# Comparing nanobody variants against a BrnT family toxin

The target is a bacterial BrnT family toxin.

Target sequence: MRISYDPNKSQRNLQERQLAFDEVKDFDWQTAIIWQDTRFDYPEPRFLSLGLLNERLHSLCFTPIEGGIRVISFRKANKREMKQYEQERNVSL

Starting nanobody (VHH), numbered sequentially along the chain: QLQLVESGGGLVQAGGSMRLSCAASRNTGGMLVGWHRQAPGKQRELVAKILRYLPIYADSVKGRFTISRDNTKNTVYLQMNSLKVEDTAVYYCAALNLQINPRYWGQGTQVTVSS

Predicted structure:
Amino acid sequence: MRISYDPNKSQRNLQERQLAFDEVKDFDWQTAIIWQDTRFDYPEPRFLSLGLLNERLHSLCFTPIEGGIRVISFRKANKREMKQYEQERNVSL
Amino acid sequence: QLQLVESGGGLVQAGGSMRLSCAASRNTGGMLVGWHRQAPGKQRELVAKILRYLPIYADSVKGRFTISRDNTKNTVYLQMNSLKVEDTAVYYCAALNLQINPRYWGQGTQVTVSS
Repeated sequence: MRISYDPNKSQRNLQERQLAFDEVKDFDWQTAIIWQDTRFDYPEPRFLSLGLLNERLHSLCFTPIEGGIRVISFRKANKREMKQYEQERNVSL
Repeated sequence: QLQLVESGGGLVQAGGSMRLSCAASRNTGGMLVGWHRQAPGKQRELVAKILRYLPIYADSVKGRFTISRDNTKNTVYLQMNSLKVEDTAVYYCAALNLQINPRYWGQGTQVTVSS
């Protein structure tokens, strides 16, 4: 899977959150929940996902590209998102 | 309402290939669509799913199976290559509306891989 992103955004995320966007390559898509972000009329579709990275739940915002994804944001999940994941993972696809 | 009909299952020799089809009664282009399977005595498990043109595979099938979508025919395909006896299961097509979260399931198609 190709991982694309703004290098400056990844560098800021690394400095502020100790989380480089390249780590998305190890994101557990098989058990992740995914939904479309419809809060705005984005010029291209945006999706949100909750999934495991290194046994810790993370929140990923992305858009599909040919051969992979473009990462928009990536961070550890908060308590509300952890609760959402536990509630939705058994009814997700 | 959405109806899903699987086809293409049957008997195949180990090492062989087979293609499953999931025909939908209407457009599923905005949905997450995928394949699950259930072997006798086992829980239903993910095989592959597709979000627009982004495929996601279970580790057990990665490199052997390919999921694809033809939105002009409202059909999702599962190409299964290098089949193993362990791939024997009923294969179910599923679709999920990502905004409302209702799930739709097909009736299933039997795949039997003989050694």

Nothing here is measured experimentally; all structures and binding effects are computational predictions.

## 1. R52Y

Introduce R52Y and what you get is essentially no shift in predicted binding. Arg52, in the binder's CDR2, rests against target Pro45 and Phe47. Tyrosine keeps both contacts and also reaches target Pro64.

Elsewhere, binder Leu98 and Gln99 pick up contacts along the target strand carrying Ile34 and Gln36, while binder Leu54 leaves target Ile69 and binder Arg103 loses its hydrogen bond to target Asn90. These gains and losses may cancel. The starting sequence remains the working design.

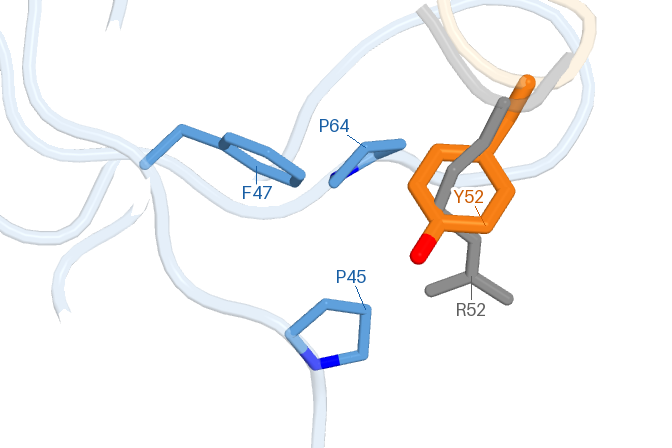
R52Y beside target Pro45, Phe47 and Pro64, with the old side chain in gray, the new one in orange and target residues in blue. Only one of the repeated predictions is pictured each time, with dashes for its possible hydrogen bonds; the description keeps to bonds found in a majority of the models.

## 2. I100T

Modeling suggests that, upon I100T, the binder gains affinity for the target. Neither isoleucine nor threonine makes a lasting target contact at this CDR3 position, but its neighbors gain some. Binder Leu98 meets target Ile34 and forms a backbone-to-backbone hydrogen bond with target Gln36, which binder Gln99 also touches.

Threonine may help the loop settle along the target strand, although the same contacts appear with R52Y without a net benefit. I100T joins the working design.

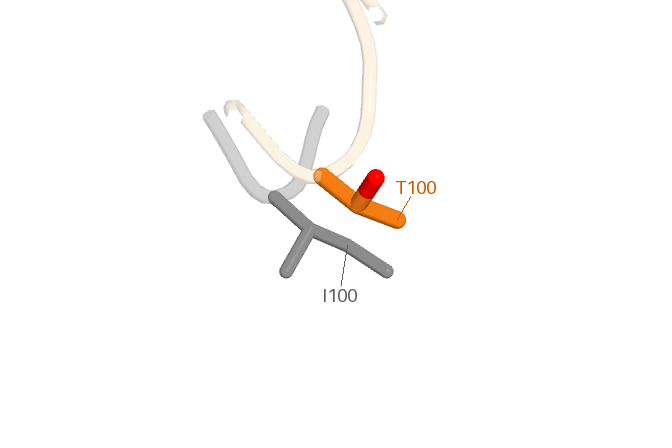
I100T, with no target residue near enough to be drawn.

## 3. L51V+Y57G+L98V

For L51V+Y57G+L98V, the predicted call is greatly reduced binding. In the working design, binder Leu51 lies against target Phe47 and Phe62, the backbone of binder Tyr57 hydrogen-bonds to target Gln30, and binder Leu98 covers target Ile34, Trp35 and Phe47.

The variant cannot be placed reliably on the target. The shorter valines may fall short of this hydrophobic surface, and glycine may loosen CDR2, but their effects cannot be separated. None is kept.

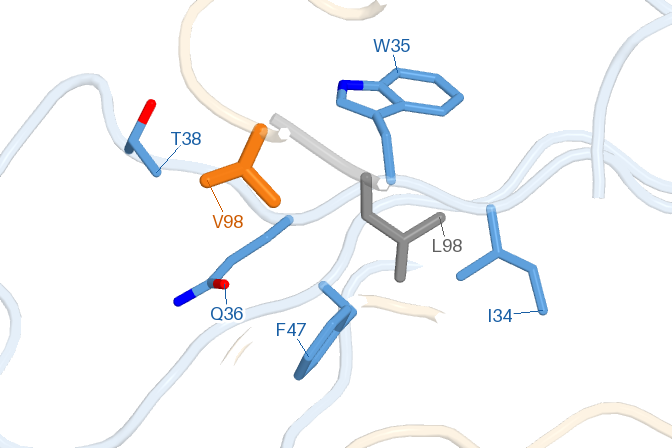
L98V with target Ile34, Trp35, Gln36, Thr38 and Phe47.

## 4. N101R

With N101R, predicted binding improves. Asn101 in CDR3 has no persistent partner, whereas arginine lies against target Trp35 and forms a salt bridge with Glu88 on a target helix. Arginine plausibly suits this spot because its long side chain can rest on an aromatic ring while delivering a positive charge to the acid.

Binder Lys49 also gains a hydrogen bond to the backbone of target Gln30, and binder Leu54 loses touch with target Ile69. N101R is carried forward alongside I100T.

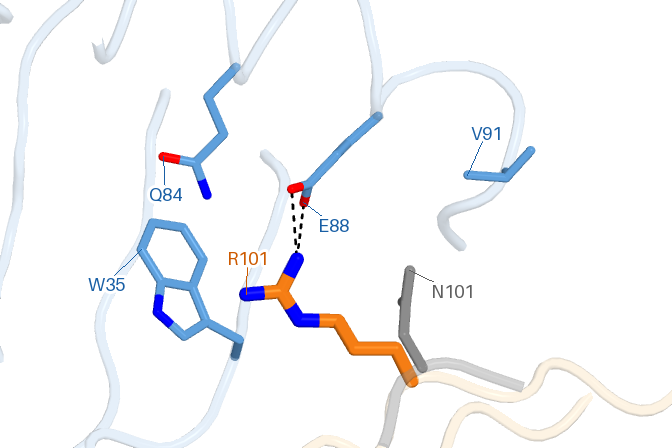
N101R with target Trp35, Gln84, Glu88 and Val91.

## 5. G29A

Introduce G29A and computed binding stays about where it is. This CDR1 position makes no regular contact with the target as either glycine or alanine, so the added methyl group appears to have nothing to engage. The working design keeps Gly29.

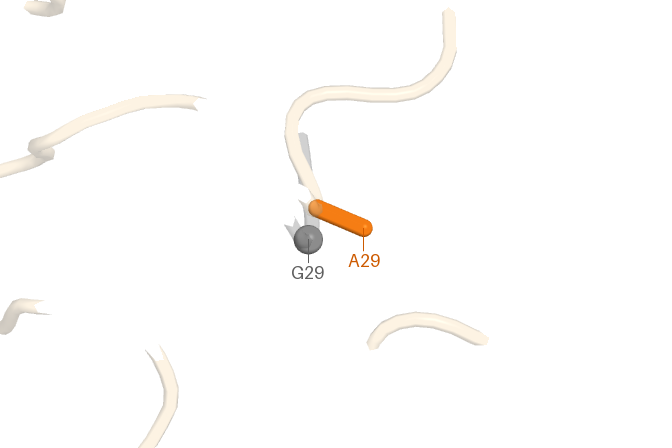
G29A, with no target residue close enough to show.

## 6. I56T

Modeling suggests that, upon I56T, the binder loses much of its affinity. Ile56 in CDR2 sits against target Trp29, and the threonine variant yields no trustworthy bound arrangement. Threonine is branched like isoleucine but is smaller and carries a hydroxyl, which suggests that the tryptophan needs a larger, nonpolar partner. Ile56 stays.

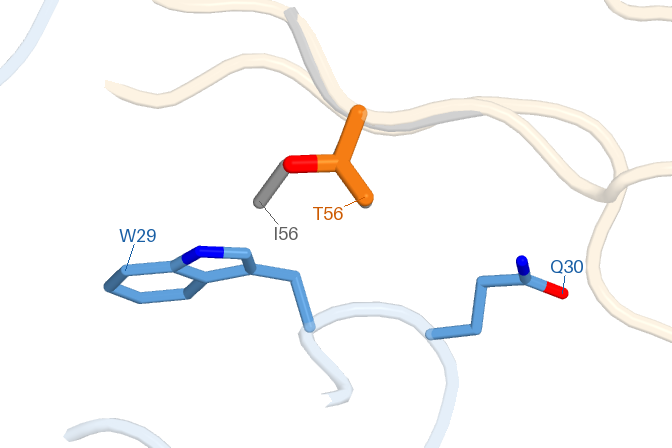
I56T laid onto the earlier design's pose, with target Trp29 and Gln30.

## 7. G30D+Y53S+L54W

For G30D+Y53S+L54W, the prediction is enhanced binding. In CDR2, Leu54 touches only target Met1 and Gly68, while tryptophan keeps those and extends to target Trp29, Phe62 and Ile69. Next door, Tyr53 contacts target Pro64, Ile65 and Glu66 and hydrogen-bonds to the Pro64 backbone, but serine only grazes that loop. Binder position 30 has no stable contact before or after, and binder Lys49 and Tyr57 lose their hydrogen bonds to target Gln30.

The broad indole ring covering a hydrophobic patch is a plausible source of the gain, but this variant does not isolate it. All three substitutions enter the working design.

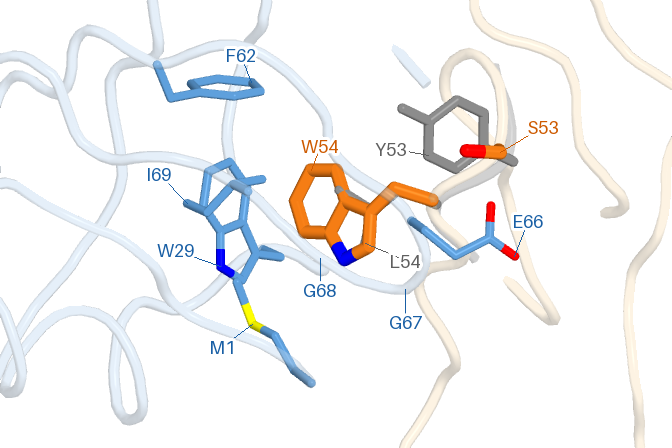
L54W and Y53S with target Met1, Trp29, Phe62, Glu66, Gly67, Gly68 and Ile69.

## 8. R103H

With R103H, predicted binding weakens sharply. Arg103 in CDR3 holds the target's C-terminal tail, hydrogen-bonding to the backbone of Asn90, Val91 and Ser92 and leaning on Val91 and Leu93. Histidine preserves the packing but bonds only to Val91. It probably lacks the reach and the spread of hydrogen-bond donors that let arginine span the tail. Arg103 is retained.

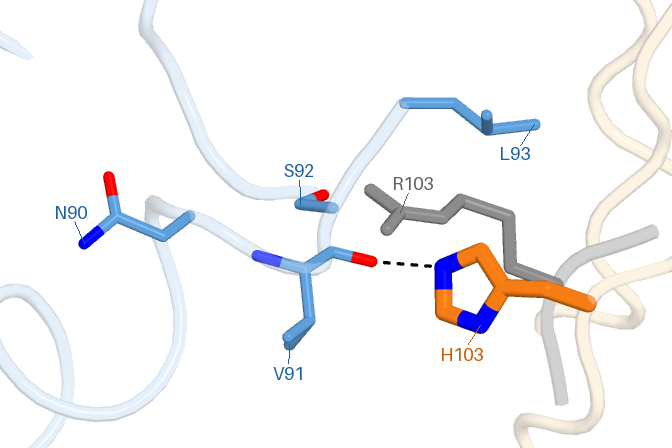
R103H with target Asn90, Val91, Ser92 and Leu93.

## 9. R103D

Introduce R103D and what you get is a steep decline in predicted binding. Aspartate loses arginine's hydrogen bonds to the tail and merely brushes target Ser92 and Leu93. Target Leu93 also loses its hydrogen bond from binder Lys49 and its contact with binder Ala94.

A short, negatively charged side chain cannot donate hydrogen bonds to backbone carbonyls, which likely explains the loss. A new bond from binder Arg101 to the backbone of target Ile34 does not make up for it, and the substitution is dropped.

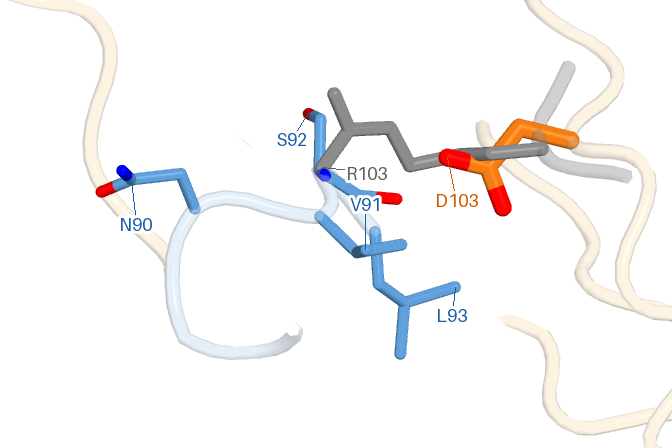
R103D beside target Asn90, Val91, Ser92 and Leu93.

## 10. R103E

Modeling suggests that, upon R103E, affinity falls a long way. Glutamate is longer than aspartate and does rest against target Ser92 and Leu93, but it makes none of arginine's hydrogen bonds, and binder Lys49 no longer packs against Leu93. Extra length seems of little use without suitable donors or charge. The working design is unchanged.

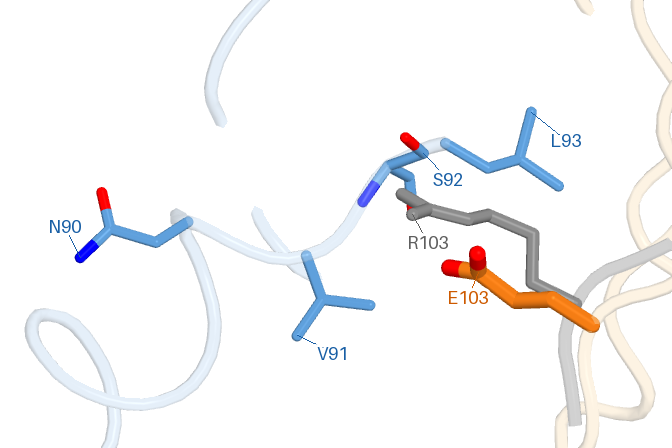
R103E with the target segment from Asn90 to Leu93.

## 11. W54A

For W54A, the predicted call is far weaker binding. Alanine removes the ring that spans target Met1, Trp29, Phe62, Gly68 and Ile69, and no dependable complex emerges. Because this substitution comes alone, it points to the Trp54 side chain as a major support of the working design, probably through the hydrophobic surface it buries. Trp54 stays.

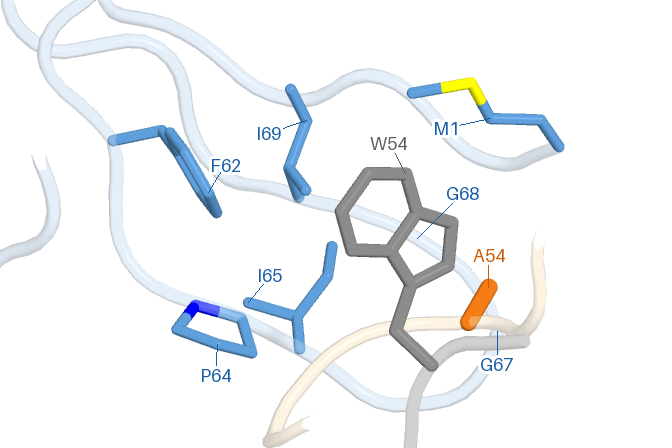
W54A laid onto the earlier design's pose, with target Met1, Phe62, Pro64, Ile65, Gly67, Gly68 and Ile69.

## 12. R101S

With R101S, computed binding weakens. Serine gives up both the contact with target Trp35 and the salt bridge to target Glu88, and finds no lasting replacement. Like the original asparagine, it is uncharged and apparently too short to reach them. The working design keeps Arg101.

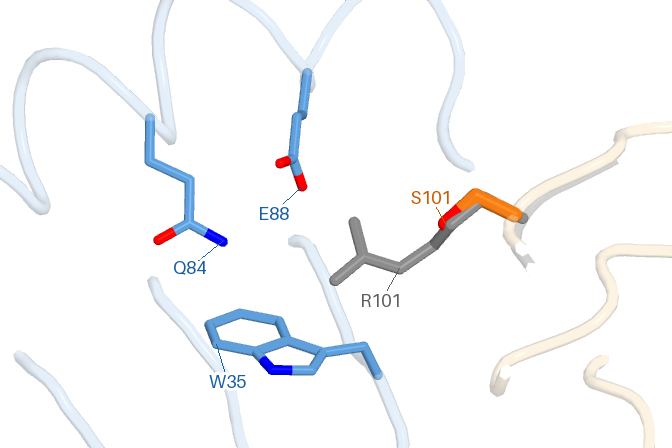
R101S with target Trp35, Gln84 and Glu88.

## 13. L32F+W54S+R103L

Introduce L32F+W54S+R103L and the result is a large drop in predicted binding. Beforehand, Leu32 in CDR1 touches target Leu93, binder Trp54 covers the patch around target Phe62, and binder Arg103 bonds to the tail. Afterward, the binder's placement is too uncertain to read contacts from.

Losing the indole ring and the arginine donors would be expected to hurt, given the single substitutions at those positions. The effect of phenylalanine remains unknown, and the whole set is discarded.

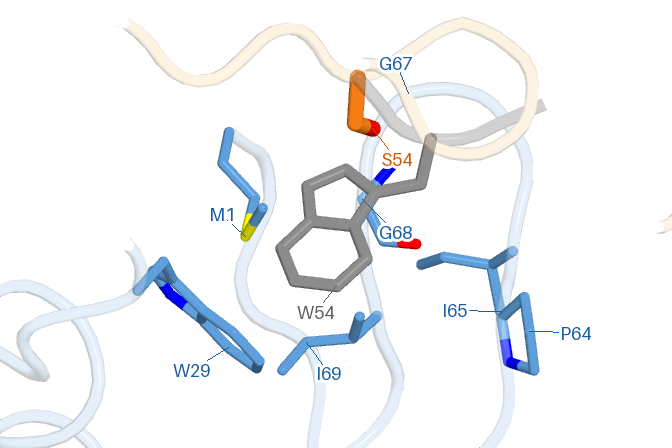
W54S with target Met1, Trp29, Pro64, Ile65, Gly67, Gly68 and Ile69.

## 14. R101L

Modeling suggests that, upon R101L, the binder loses a great deal of affinity. Leucine could in principle lie against target Trp35, but it cannot form arginine's salt bridge with target Glu88, and the variant has no well-defined binding mode. Lost contacts alone do not explain the size of the drop, since serine loses them at less cost. Arg101 remains.

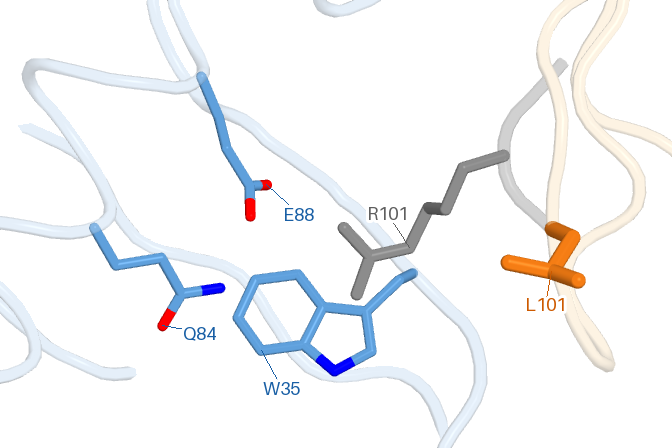
R101L beside target Trp35, Gln84 and Glu88.

## 15. S53K

For S53K, the prediction is no appreciable effect on binding. Binder Ser53 only skims target Ile65, Glu66 and Gly67. Lysine settles against Glu66, without a salt bridge, and its backbone hydrogen-bonds to that of Gly67. Binder Trp54 also gains contact with Gly67, while binder Gln99 leaves target Thr38.

Closer contact with this loop seems to bring little net benefit, so the working design keeps Ser53.

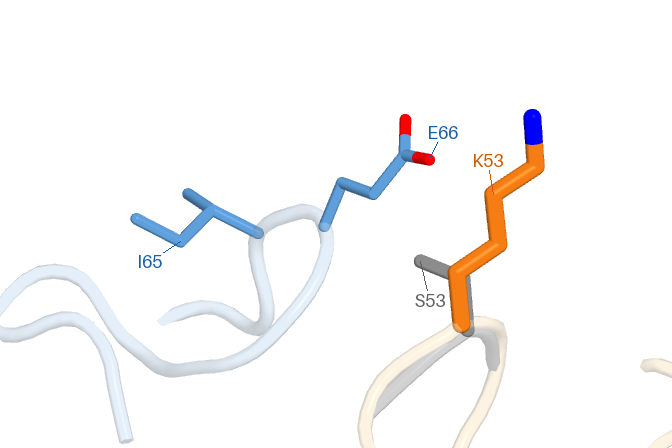
S53K with target Ile65 and Glu66.

## 16. L51W+A58M+R103Q

With L51W+A58M+R103Q, predicted binding weakens greatly. Binder Trp51 touches the same target residues as leucine (Phe47, Phe62 and Pro64), and binder Met58 makes fuller contact with target Gln30 than alanine does. Binder Gln103 bonds to the backbone of target Val91 and Leu93, giving up arginine's bonds to Asn90 and Ser92.

Other CDR2 residues gain contacts with target Gln30 and Ala32, but binder Leu46 leaves Gln30, and binder Trp54 loses target Trp29 and Phe62. Bulk at position 51 may displace Trp54, and glutamine may hold the tail less well, though neither is tested alone. The set is not adopted.

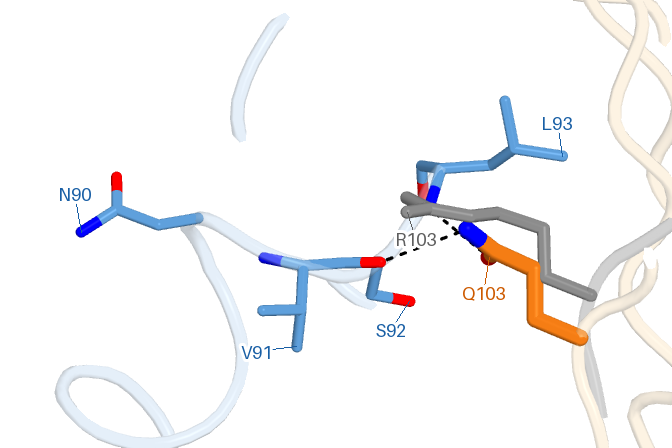
R103Q with target Asn90, Val91, Ser92 and Leu93.

## 17. R101T

Introduce R101T and what you get is a severe decline in modeled binding. Threonine has neither the length nor the charge with which arginine engages target Trp35 and Glu88, and the variant finds no convincing position on the target. The contacts leave open why it fares worse than the similar serine. Arg101 is kept.

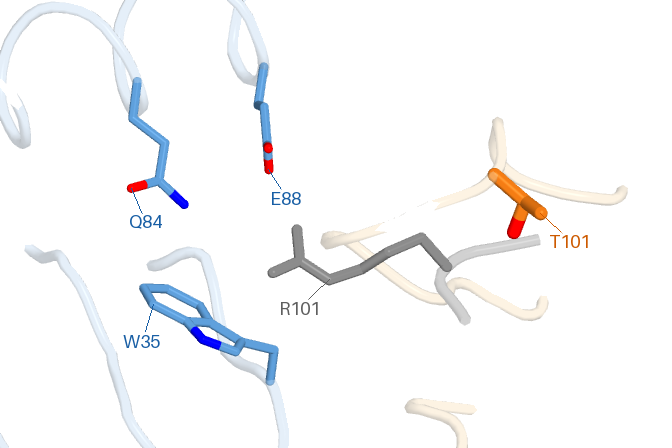
R101T with target Trp35, Gln84 and Glu88.

## 18. S53Y+A58L+R101K

Modeling suggests that, upon S53Y+A58L+R101K, the binder loses affinity. Binder Tyr53 only grazes target Gly67 and binder Leu58 only grazes target Gln30, much like the residues they replace. Binder Lys101 preserves both the contact with target Trp35 and the salt bridge with target Glu88.

The contacts therefore do not account for the decline. Arginine's flat guanidinium group may suit the tryptophan better than lysine's amine, but either of the other substitutions could be responsible. None is carried forward.

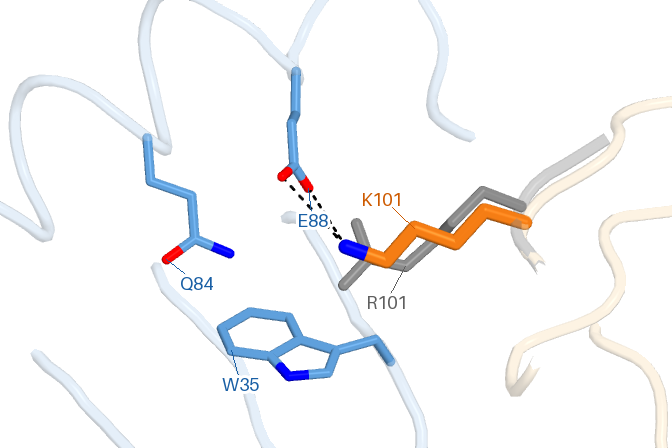
R101K beside target Trp35, Gln84 and Glu88.

## 19. K49Y+A58Y+L98Y

For K49Y+A58Y+L98Y, the predicted call is much poorer binding. In the working design, binder Lys49 hydrogen-bonds to the backbone of target Trp29 and Leu93, binder Ala58 lightly meets target Gln30, and binder Leu98 fits against target Ile34, Trp35 and Phe47.

With tyrosine at all three positions, no reliable complex is obtained. The rings may crowd the interface, and the lysine's charge may be missed, but no single substitution can be blamed. The working design stands.

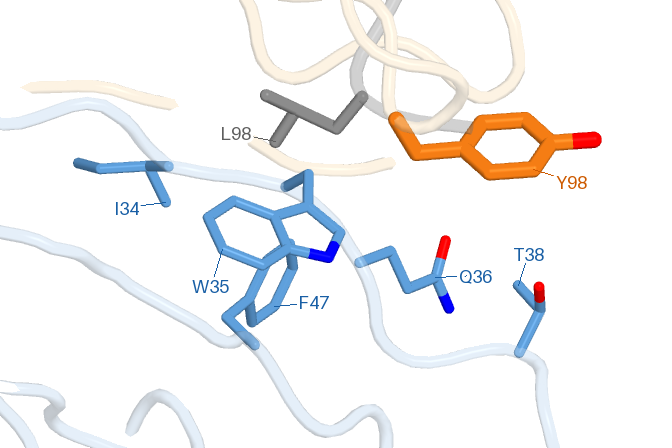
L98Y with target Ile34, Trp35, Gln36, Thr38 and Phe47.

## The best design and what the target favors

The best design overall carries G30D+Y53S+L54W+I100T+N101R and is predicted to bind far better than the starting nanobody.

Final sequence: QLQLVESGGGLVQAGGSMRLSCAASRNTGDMLVGWHRQAPGKQRELVAKILRSWPIYADSVKGRFTISRDNTKNTVYLQMNSLKVEDTAVYYCAALNLQTRPRYWGQGTQVTVSS

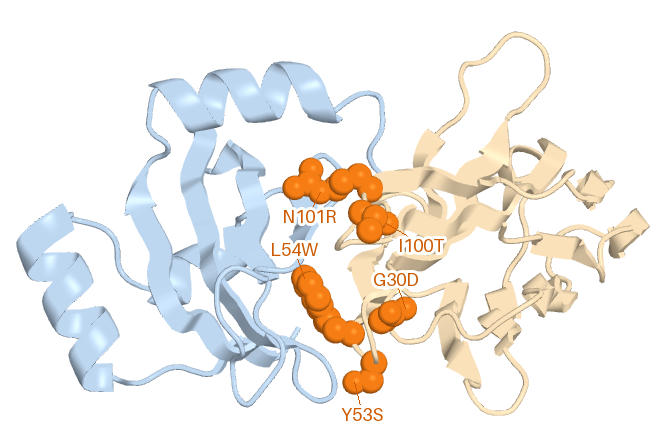
The whole final complex, with the target in pale blue, the binder in pale orange and the side chains that differ from the start as orange spheres.

In CDR2, the predictions favor substantial hydrophobic side chains: tryptophan at position 54 for the patch around target Trp29, Phe62 and Ile69, and isoleucine at 56 against target Trp29. Binder Leu51 and, in CDR3, Leu98 cover the surface around target Phe47, with Leu98 also pairing with the backbone of target Gln36. The case for these leucines is less direct, because they are changed only in combinations.

In CDR3, the predictions favor arginine at position 101, to engage target Trp35 and Glu88, and at 103, to donate hydrogen bonds to the tail backbone. Binder Leu32, His36, Lys49, Ala94 and Leu96 surround the target's terminal Leu93. Threonine is preferred to isoleucine at binder position 100, apparently through an indirect effect on the loop.

The modeled outcomes argue against shrinking binder Trp54, making Ile56 smaller and polar, or replacing Arg101 or Arg103 with shorter, uncharged residues, and against acids at position 103. Binder positions 29, 52 and 53 tolerate the single substitutions tried, but gain no predicted affinity from them.